Side chains at the interface of a minibinder and a Pseudomonas DUF1652 protein

The starting design is a 65-residue minibinder that lays two helices against its target, a DUF1652 domain-containing protein from Pseudomonas. All structures and binding effects described here are computed, and none is measured at the bench.

Starting design: NNYIRRVKRIAKRLIRQFKRLGHKRFVRELYQNIIVPTLGELAVATGDEKEALQAIQELEDELAN

Target: MFLSALELRNIIESSFLPKRCECTLSPDLSMTVKIYADGQTDQLDLMVTGIDASGLNGCREINELIAQLRSRQRHVEVEPPSMLGKAL

Folding the sequences together gives this model.
């Protein structure tokens, strides 16, 4: 993988500020992105698991992921976040 | 919480790192397509437009070096 876990985390998490976003990368390059509800709470608005980070080697791939997450975030704001864990 | 300053710091580190690795096209694309829009959204959300413009100028200087 071209990007380090820290670099990829920094890019993705900063893209959602001021909302709190936690990006976690496991050793098998499986990535989880958690986007929290507004306020100081541990309640999630969105959680996407099973993201294959091994293909996130360019701005196109990263930007596509961010756009997909933002699209899902907009849909969650209309419906309850009971569909955690389902990929895009 | 100064979110614009946080993004600026992260972006400067990324620019320096990828310039050192010789990946100048990647970091320019990252800046233009991800970092600048992020700073724009933060300026709207926080009202700190002057700080966001300053961050953009500092990052352009970093990219040009």
């Amino acid at each position: 993988m071209f990007l380090s876990a820290l670099e990829l985390r920094n890019i993705i998490e900063s893209s959602f500020l001021p909302k709190r976003c936690e990006c976690t990368l496991s050793p098998d390059l499986s990535m989880t992105v958690k986007i929290y509800a507004d306020g100081q709470t541990d309640q999630l608005d969105l959680m996407v698991t099973g993201i294959d980070a091994s293909g996130l080697n360019g701005c196109r791939e990263i930007n596509e992921l961010i756009a997909q997450l933002r699209s899902r975030q907009r849909h969650v704001e209309v419906e309850p976040p009971s569909m955690l864990g389902k990929a895009l | 919480n100064n979110y614009i300053r946080r993004v600026k710091r992260i972006a400067k580190r990324l620019i320096r790192q990828f310039k050192r690795l010789g990946h100048k096209r990647f970091v320019r694309e990252l800046y233009q397509n991800i970092i600048v829009p992020t700073l724009g959204e933060l300026a709207v959300a926080t009202g700190d437009e002057k700080e966001a413009l300053q961050a953009i100028q500092e990052l352009e200087d970093e990219l040009a070096n």

Along the binder's first helix, Tyr3 rests on target Leu17 and Pro18, Ile10 on target Asn10, and Leu14 on target Glu7 and Ile11. Binder Gln17 hydrogen-bonds to target Glu7, while binder Phe18 covers target Phe2, Leu3 and Glu7. His23, in the binder's connecting loop, also meets Phe2.

In the second helix, binder Phe26, Glu29, Leu30 and Ile34 spread over a target surface that includes Phe2, Ile11, Cys59 and Ile62. Binder Leu42 and Ala45 return to the target loop carrying Leu17 and Pro18. Each candidate carries mutations in the binder and is compared with the template, the best design so far.

Q: Is predicted binding to the target lower or higher after p.Leu42Ala?

A: Lower. Binder Leu42 lies against target Leu17 and Pro18, and with alanine there the binder cannot be placed reliably. A lone methyl group is probably too short to cover this hydrophobic patch.

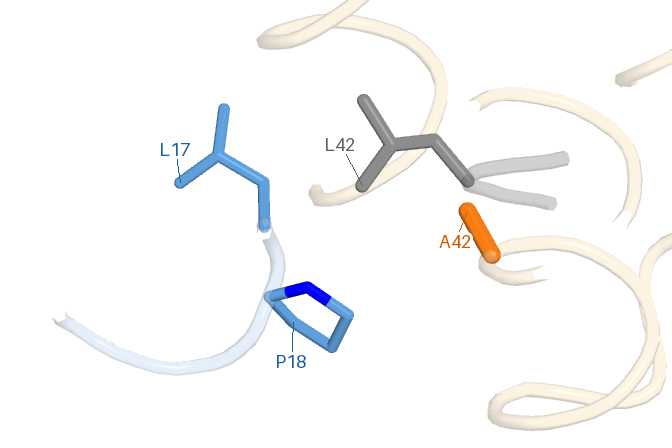
The p.Leu42Ala site, with the old side chain in gray, the new one in orange, and target Leu17 and Pro18 in blue. Dashes in these pictures mark polar contacts in a single prediction; a bond that most other predictions lack is treated as absent in the text.

Q: Is the predicted effect of p.His23Asn on affinity positive, negative, or null?

A: Essentially null, so the template stays. Histidine in the binder's loop leans on target Phe2, whereas asparagine only grazes it. That ring contact apparently contributes little.

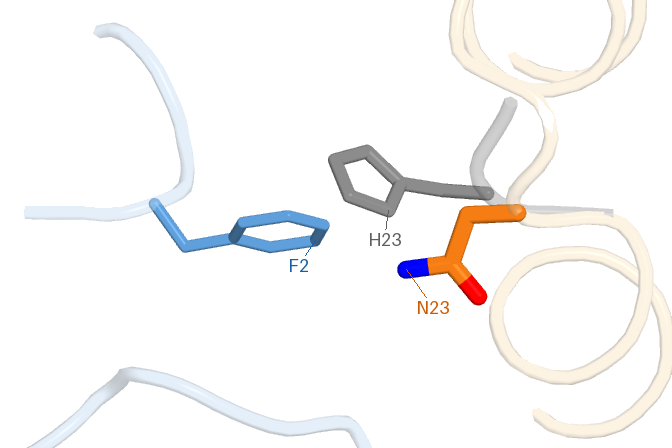
The p.His23Asn mutation beside target Phe2.

Q: Would a candidate with p.Ile34Leu and p.Leu42Val be expected to outcompete the template?

A: No, plausibly it would lose. Binder Ile34 fits among target Ile11, Ile62, Asn63 and Ile66, and binder Leu42 covers the target loop. Both replacements remain hydrophobic, yet no convincing complex emerges. Altered branching or shorter reach could be responsible.

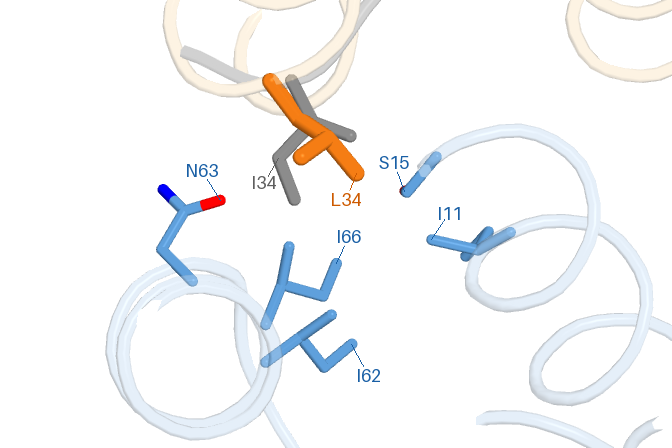
The p.Ile34Leu mutation among target Ile11, Ile62, Asn63 and Ile66.

Q: Does the p.Leu42Lys candidate retain less predicted affinity than the template?

A: Yes, it retains less. Lysine is long enough to reach target Leu17 and Pro18, but it brings a charge to a nonpolar patch. That mismatch may be why the binder's position becomes uncertain.

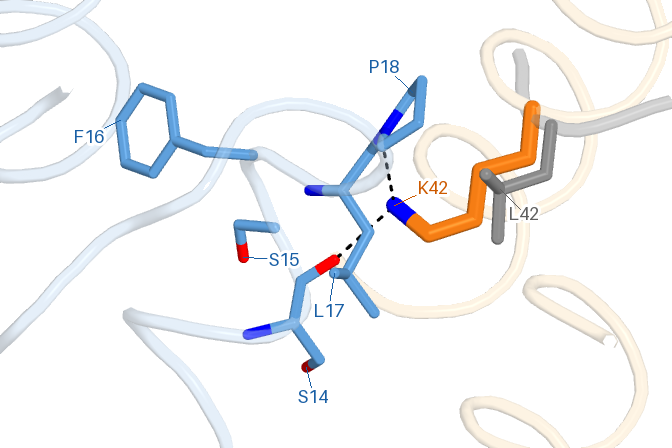
The p.Leu42Lys mutation near target Ser14 through Pro18.

Q: Statement: p.Arg6Asn with p.His23Val would impair recognition of the target. True?

A: True, the prediction is impaired recognition. In the template, binder Arg6 skims target Leu17 and binder His23 meets target Phe2. The candidate has no dependable bound structure. Asparagine might weaken the first helix, or branched valine might restrict the loop, but their effects cannot be separated.

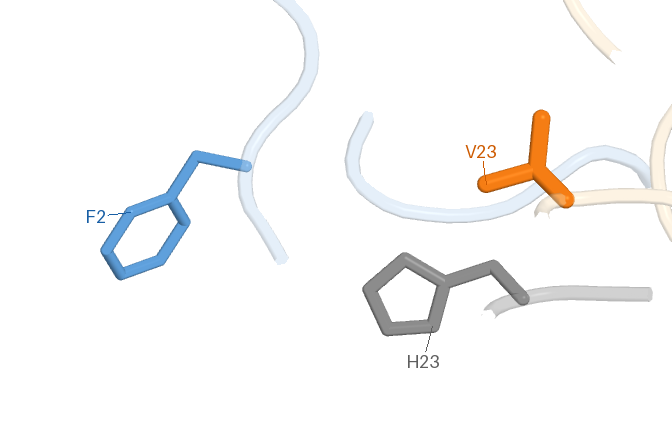
The p.His23Val mutation next to target Phe2.

Q: Is modelled binding lower or higher after p.Tyr3Leu and p.Glu29Ile?

A: Lower. Binder Tyr3 offers a broad ring to target Leu17 and Pro18, and binder Glu29 sits against target Cys59. With both replaced, the docking is unresolved. Losing the ring is one possible cause, and making position 29 hydrophobic is another.

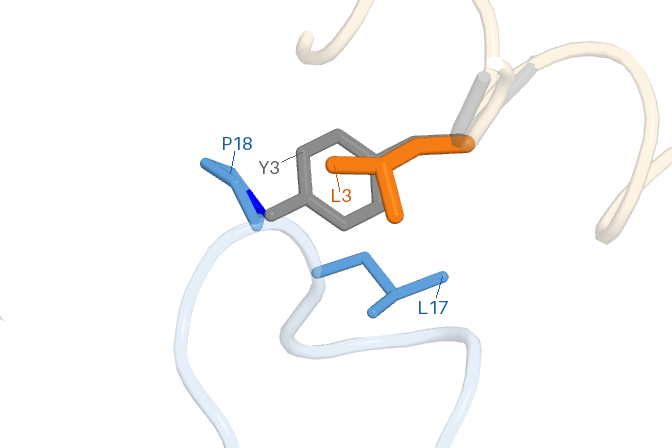
The p.Tyr3Leu mutation overlaid on the template's pose, with target Leu17 and Pro18.

Q: Is the computed effect of p.Asn2Arg with p.Ala45Leu on affinity positive, negative, or null?

A: About null, and neither is kept. Binder position 2 makes no lasting target contact with either side chain. Binder Leu45 only brushes target Pro18, where alanine sits snugly, and binder Leu42 loses its own contact with that proline. The edge of this patch seems to tolerate some loosening.

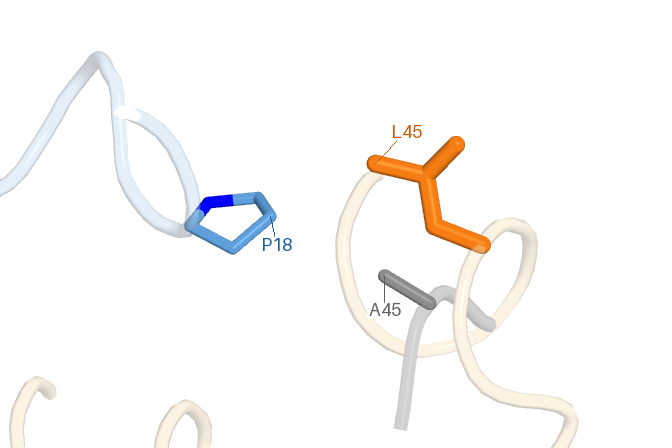
The p.Ala45Leu mutation beside target Pro18.

Q: Would a candidate with p.Arg6Lys and p.Arg13Lys be predicted to outcompete the template?

A: Plausibly not; they look evenly matched. These first-helix arginines only just reach target Leu17 and Asn10, respectively. The lysines keep the charge and drop those marginal contacts, which suggests that neither contact matters much. The template is unchanged.

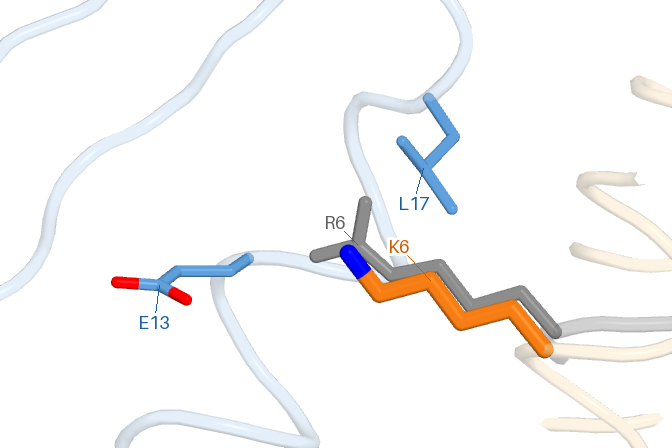
The p.Arg6Lys mutation with target Glu13 and Leu17.

Q: Does a candidate with p.Tyr3Leu and p.Thr38Tyr retain less computed affinity than the template?

A: Yes, it retains less. The binder gives up its ring over target Leu17 and Pro18 and adds one in the second helix, where threonine lightly touches target Ser14 and Ser15. No trustworthy arrangement results. Crowding at binder position 38 is possible, though the change at position 3 might suffice.

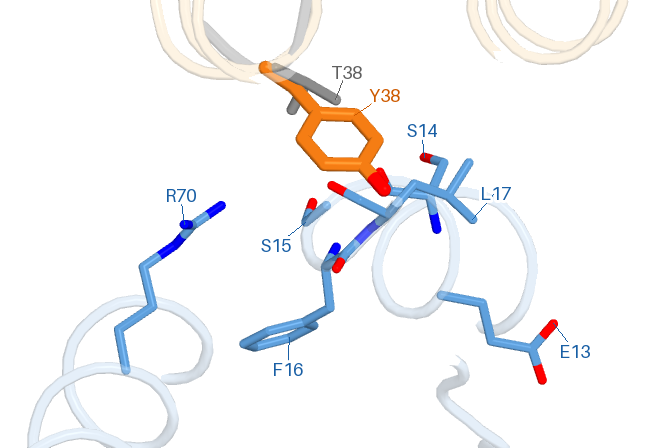
The p.Thr38Tyr mutation overlaid on the template's pose, near target Ser14, Ser15 and Arg70.

Q: Statement: p.Tyr3Glu would impair recognition of the target. True?

A: True, recognition is predicted to suffer. Changing binder Tyr3 alone is enough to leave the complex ill defined. Charged glutamate is probably a poor substitute for an aromatic face against target Leu17 and Pro18, since proline rings pack well against aromatics.

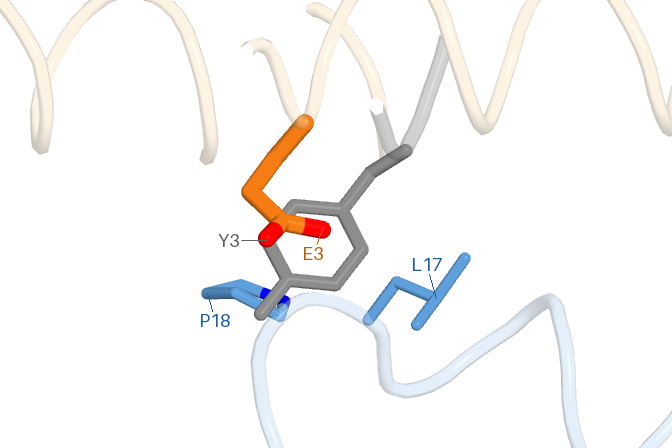
The p.Tyr3Glu mutation beside target Leu17 and Pro18.

Q: Is predicted binding lower or higher after p.His23Leu and p.Leu42Lys?

A: Lower. The original residues touch opposite ends of the target site, Phe2 and the Leu17 loop, and the candidate finds no settled placement. Lysine at binder position 42 is already unfavorable alone, so all we learn about leucine at 23 is that it does not rescue it.

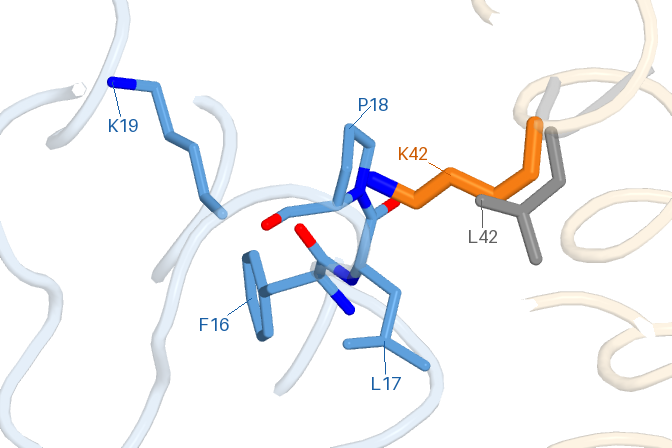
The p.Leu42Lys mutation overlaid on the template's pose, with target Phe16 through Lys19.

Q: Is the predicted effect of p.Phe18Gln on affinity positive, negative, or null?

A: Strongly positive. Binder Phe18 covers target Phe2, Leu3 and Glu7 but cannot satisfy their polar groups. Glutamine hydrogen-bonds to both the backbone of target Phe2 and target Glu7, which likely explains the gain. Binder Leu30 also picks up target Leu3, while binder Gln17 loses its hydrogen bond to Glu7. This candidate becomes the template.

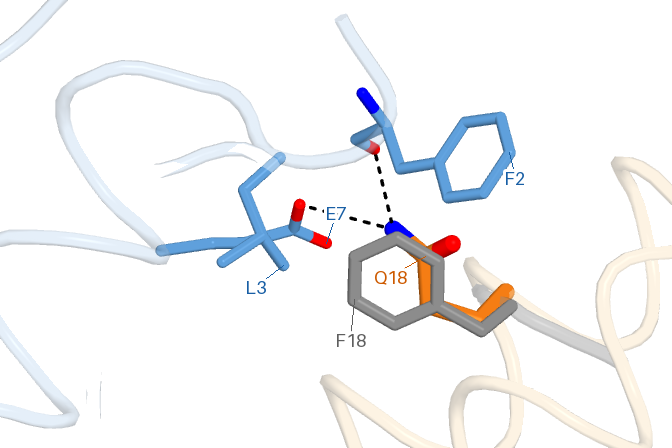
The p.Phe18Gln mutation with target Phe2, Leu3 and Glu7.

Q: Would a candidate with p.Leu14Val and p.Leu42Arg be expected to outcompete this template?

A: No, plausibly it would lose by a wide margin. Binder Leu14 contacts target Glu7 and Ile11, and binder Leu42 contacts target Leu17. The candidate yields no credible binding geometry. Valine shortens one hydrophobic side chain and arginine charges the other, echoing the lysine result, so either could contribute.

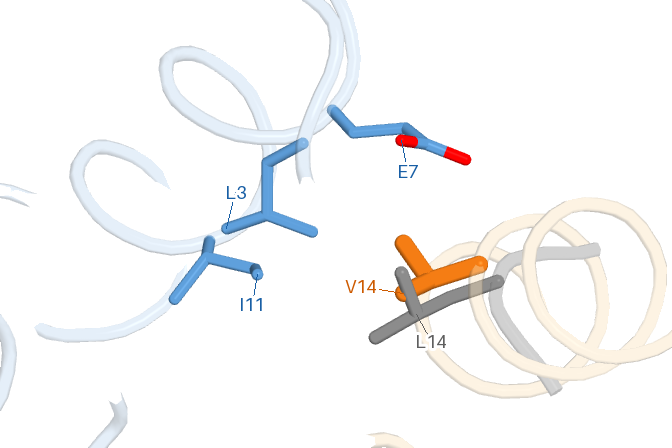
The p.Leu14Val mutation near target Leu3, Glu7 and Ile11.

Q: Does a candidate with p.Leu14Ile and p.Gln17Lys retain less modelled affinity than the template?

A: No, it holds more. Binder Ile14 keeps leucine's contacts with target Glu7 and Ile11. Binder Lys17 lies along Glu7 and forms a salt bridge with it, where glutamine now hardly reaches. Meanwhile, binder Gln18 loses its bond to Glu7, and binder Leu30 and Ile34 release target Leu3 and Ile11, respectively. The charge pair may outweigh these losses, although neither mutation is tested alone. Both enter the template.

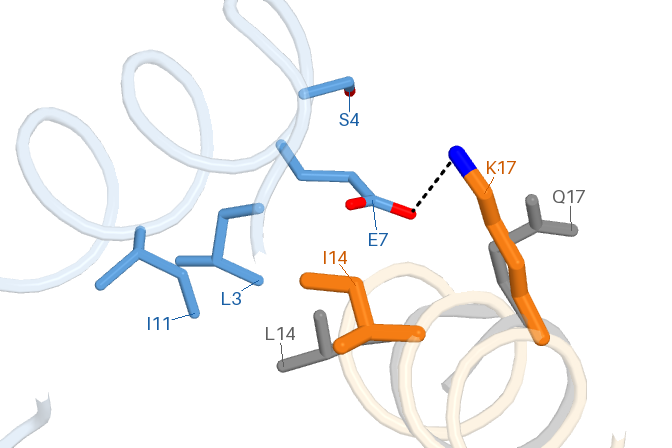
The p.Leu14Ile and p.Gln17Lys mutations with target Leu3, Ser4, Glu7 and Ile11.

Q: Statement: p.Glu29Phe would impair recognition of the target. True?

A: True, and the predicted impairment is large. Both side chains sit against target Cys59 from the second helix, so the contacts do not explain the drop. This binder position may prefer a polar or less bulky residue.

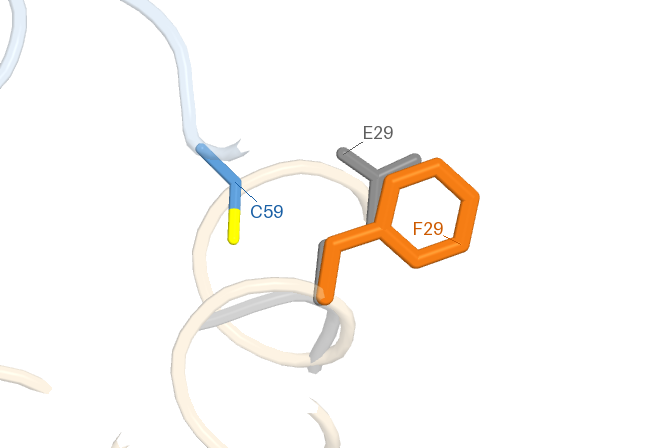
The p.Glu29Phe mutation beside target Cys59.

Q: Is computed binding lower or higher after p.Val7Ala?

A: Lower. Binder Val7, in the first helix, grazes target Ser14 and Leu17, and alanine grazes only Leu17. Binder Gln18 regains its bond to target Glu7 and binder Leu30 reaches target Ile11, without making up the difference. Valine may fill useful space despite its light contacts.

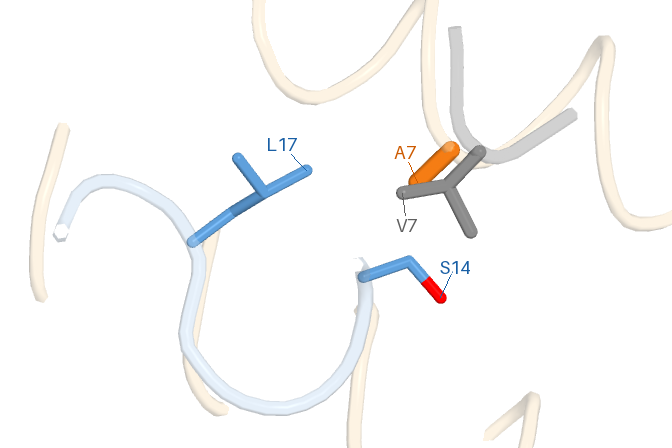
The p.Val7Ala mutation near target Ser14 and Leu17.

Q: Is the modelled effect of p.Leu42Phe on affinity positive, negative, or null?

A: Sharply negative. Phenylalanine meets target Leu17 as leucine does, and binder Leu30 even gains target Ile11, so contacts alone give no reason. Taken with alanine and lysine, the result suggests that leucine's size and shape matter here as well as its nonpolar character.

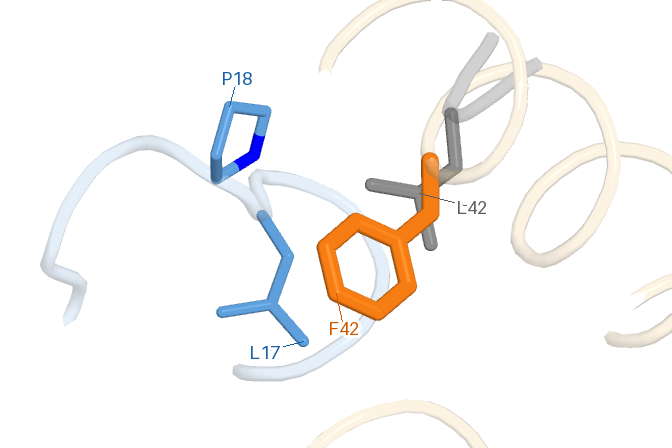
The p.Leu42Phe mutation with target Leu17 and Pro18.

Q: Would a candidate with p.His23Glu and p.Glu41His be predicted to outcompete the template?

A: No, plausibly it would lose. Binder His41, in the second helix, hydrogen-bonds to target Arg70, which glutamate only skims, while binder Glu23 keeps little contact with target Phe2. Asparagine at 23 loosens that contact harmlessly in the starting design, so the cost may lie in adding negative charge at 23 or removing it near Arg70.

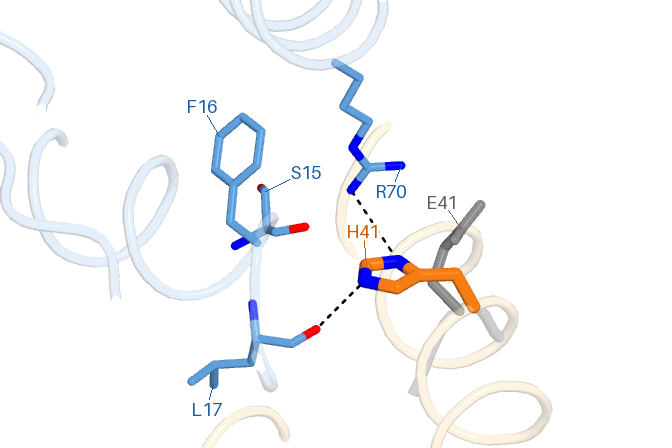
The p.Glu41His mutation with target Ser15, Phe16, Leu17 and Arg70.

Q: Does a candidate with p.Lys17Arg and p.Glu41Asp retain less predicted affinity than the template?

A: No, it holds more. Binder Arg17 preserves the packing and salt bridge with target Glu7, and binder Asp41 turns a glancing contact with target Arg70 into another salt bridge. Binder Gln18 recovers its bond to Glu7, binder Leu30 gains target Ile11, and binder Asn33 makes a backbone hydrogen bond to target Asn63, while binder Glu29 leaves target Cys59. The shorter acid may position its charge better, but the credit belongs to the pair, and both are kept.

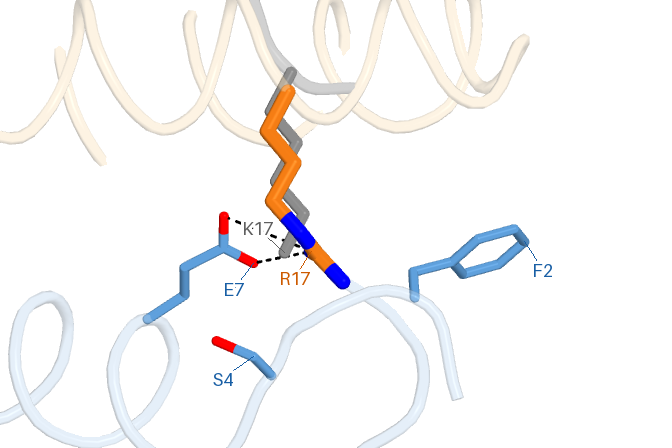
The p.Lys17Arg mutation near target Phe2, Ser4 and Glu7.

That candidate is the best overall, with far better predicted binding than the starting design. It carries p.Leu14Ile, p.Gln17Arg, p.Phe18Gln and p.Glu41Asp.

Final design: NNYIRRVKRIAKRIIRRQKRLGHKRFVRELYQNIIVPTLGDLAVATGDEKEALQAIQELEDELAN

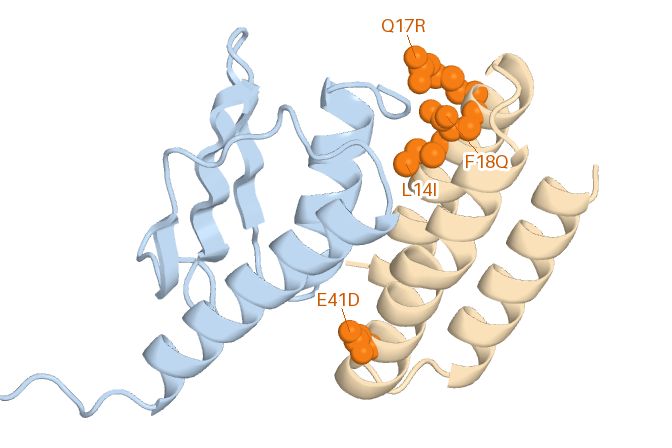
The whole final complex, with the target in pale blue, the binder in pale orange, and side chains that differ from the start as orange spheres.

What does this target want from a binder? The predictions favor a hydrophobic center with well-matched polar partners around it. Binder Ile14, Phe26, Leu30 and Ile34 cover the target surface around Leu3, Ile11, Cys59 and Ile62. Glutamine at binder position 18, bonding to the target's Phe2 backbone and Glu7, gives the clearest single gain. A positive side chain at 17 facing target Glu7 and aspartate at 41 facing target Arg70 are also favored, though that evidence comes from paired mutations. Near target Leu17 and Pro18, the preferred binder residues are aromatic Tyr3, branched Val7 and mid-sized, aliphatic Leu42.

The predictions disfavor replacing binder Tyr3 with an acid, shrinking Val7, putting phenylalanine at 29, or making position 42 tiny, positively charged or aromatic. They favor matching each side chain's shape and polarity to its site over simply adding bulk or contacts.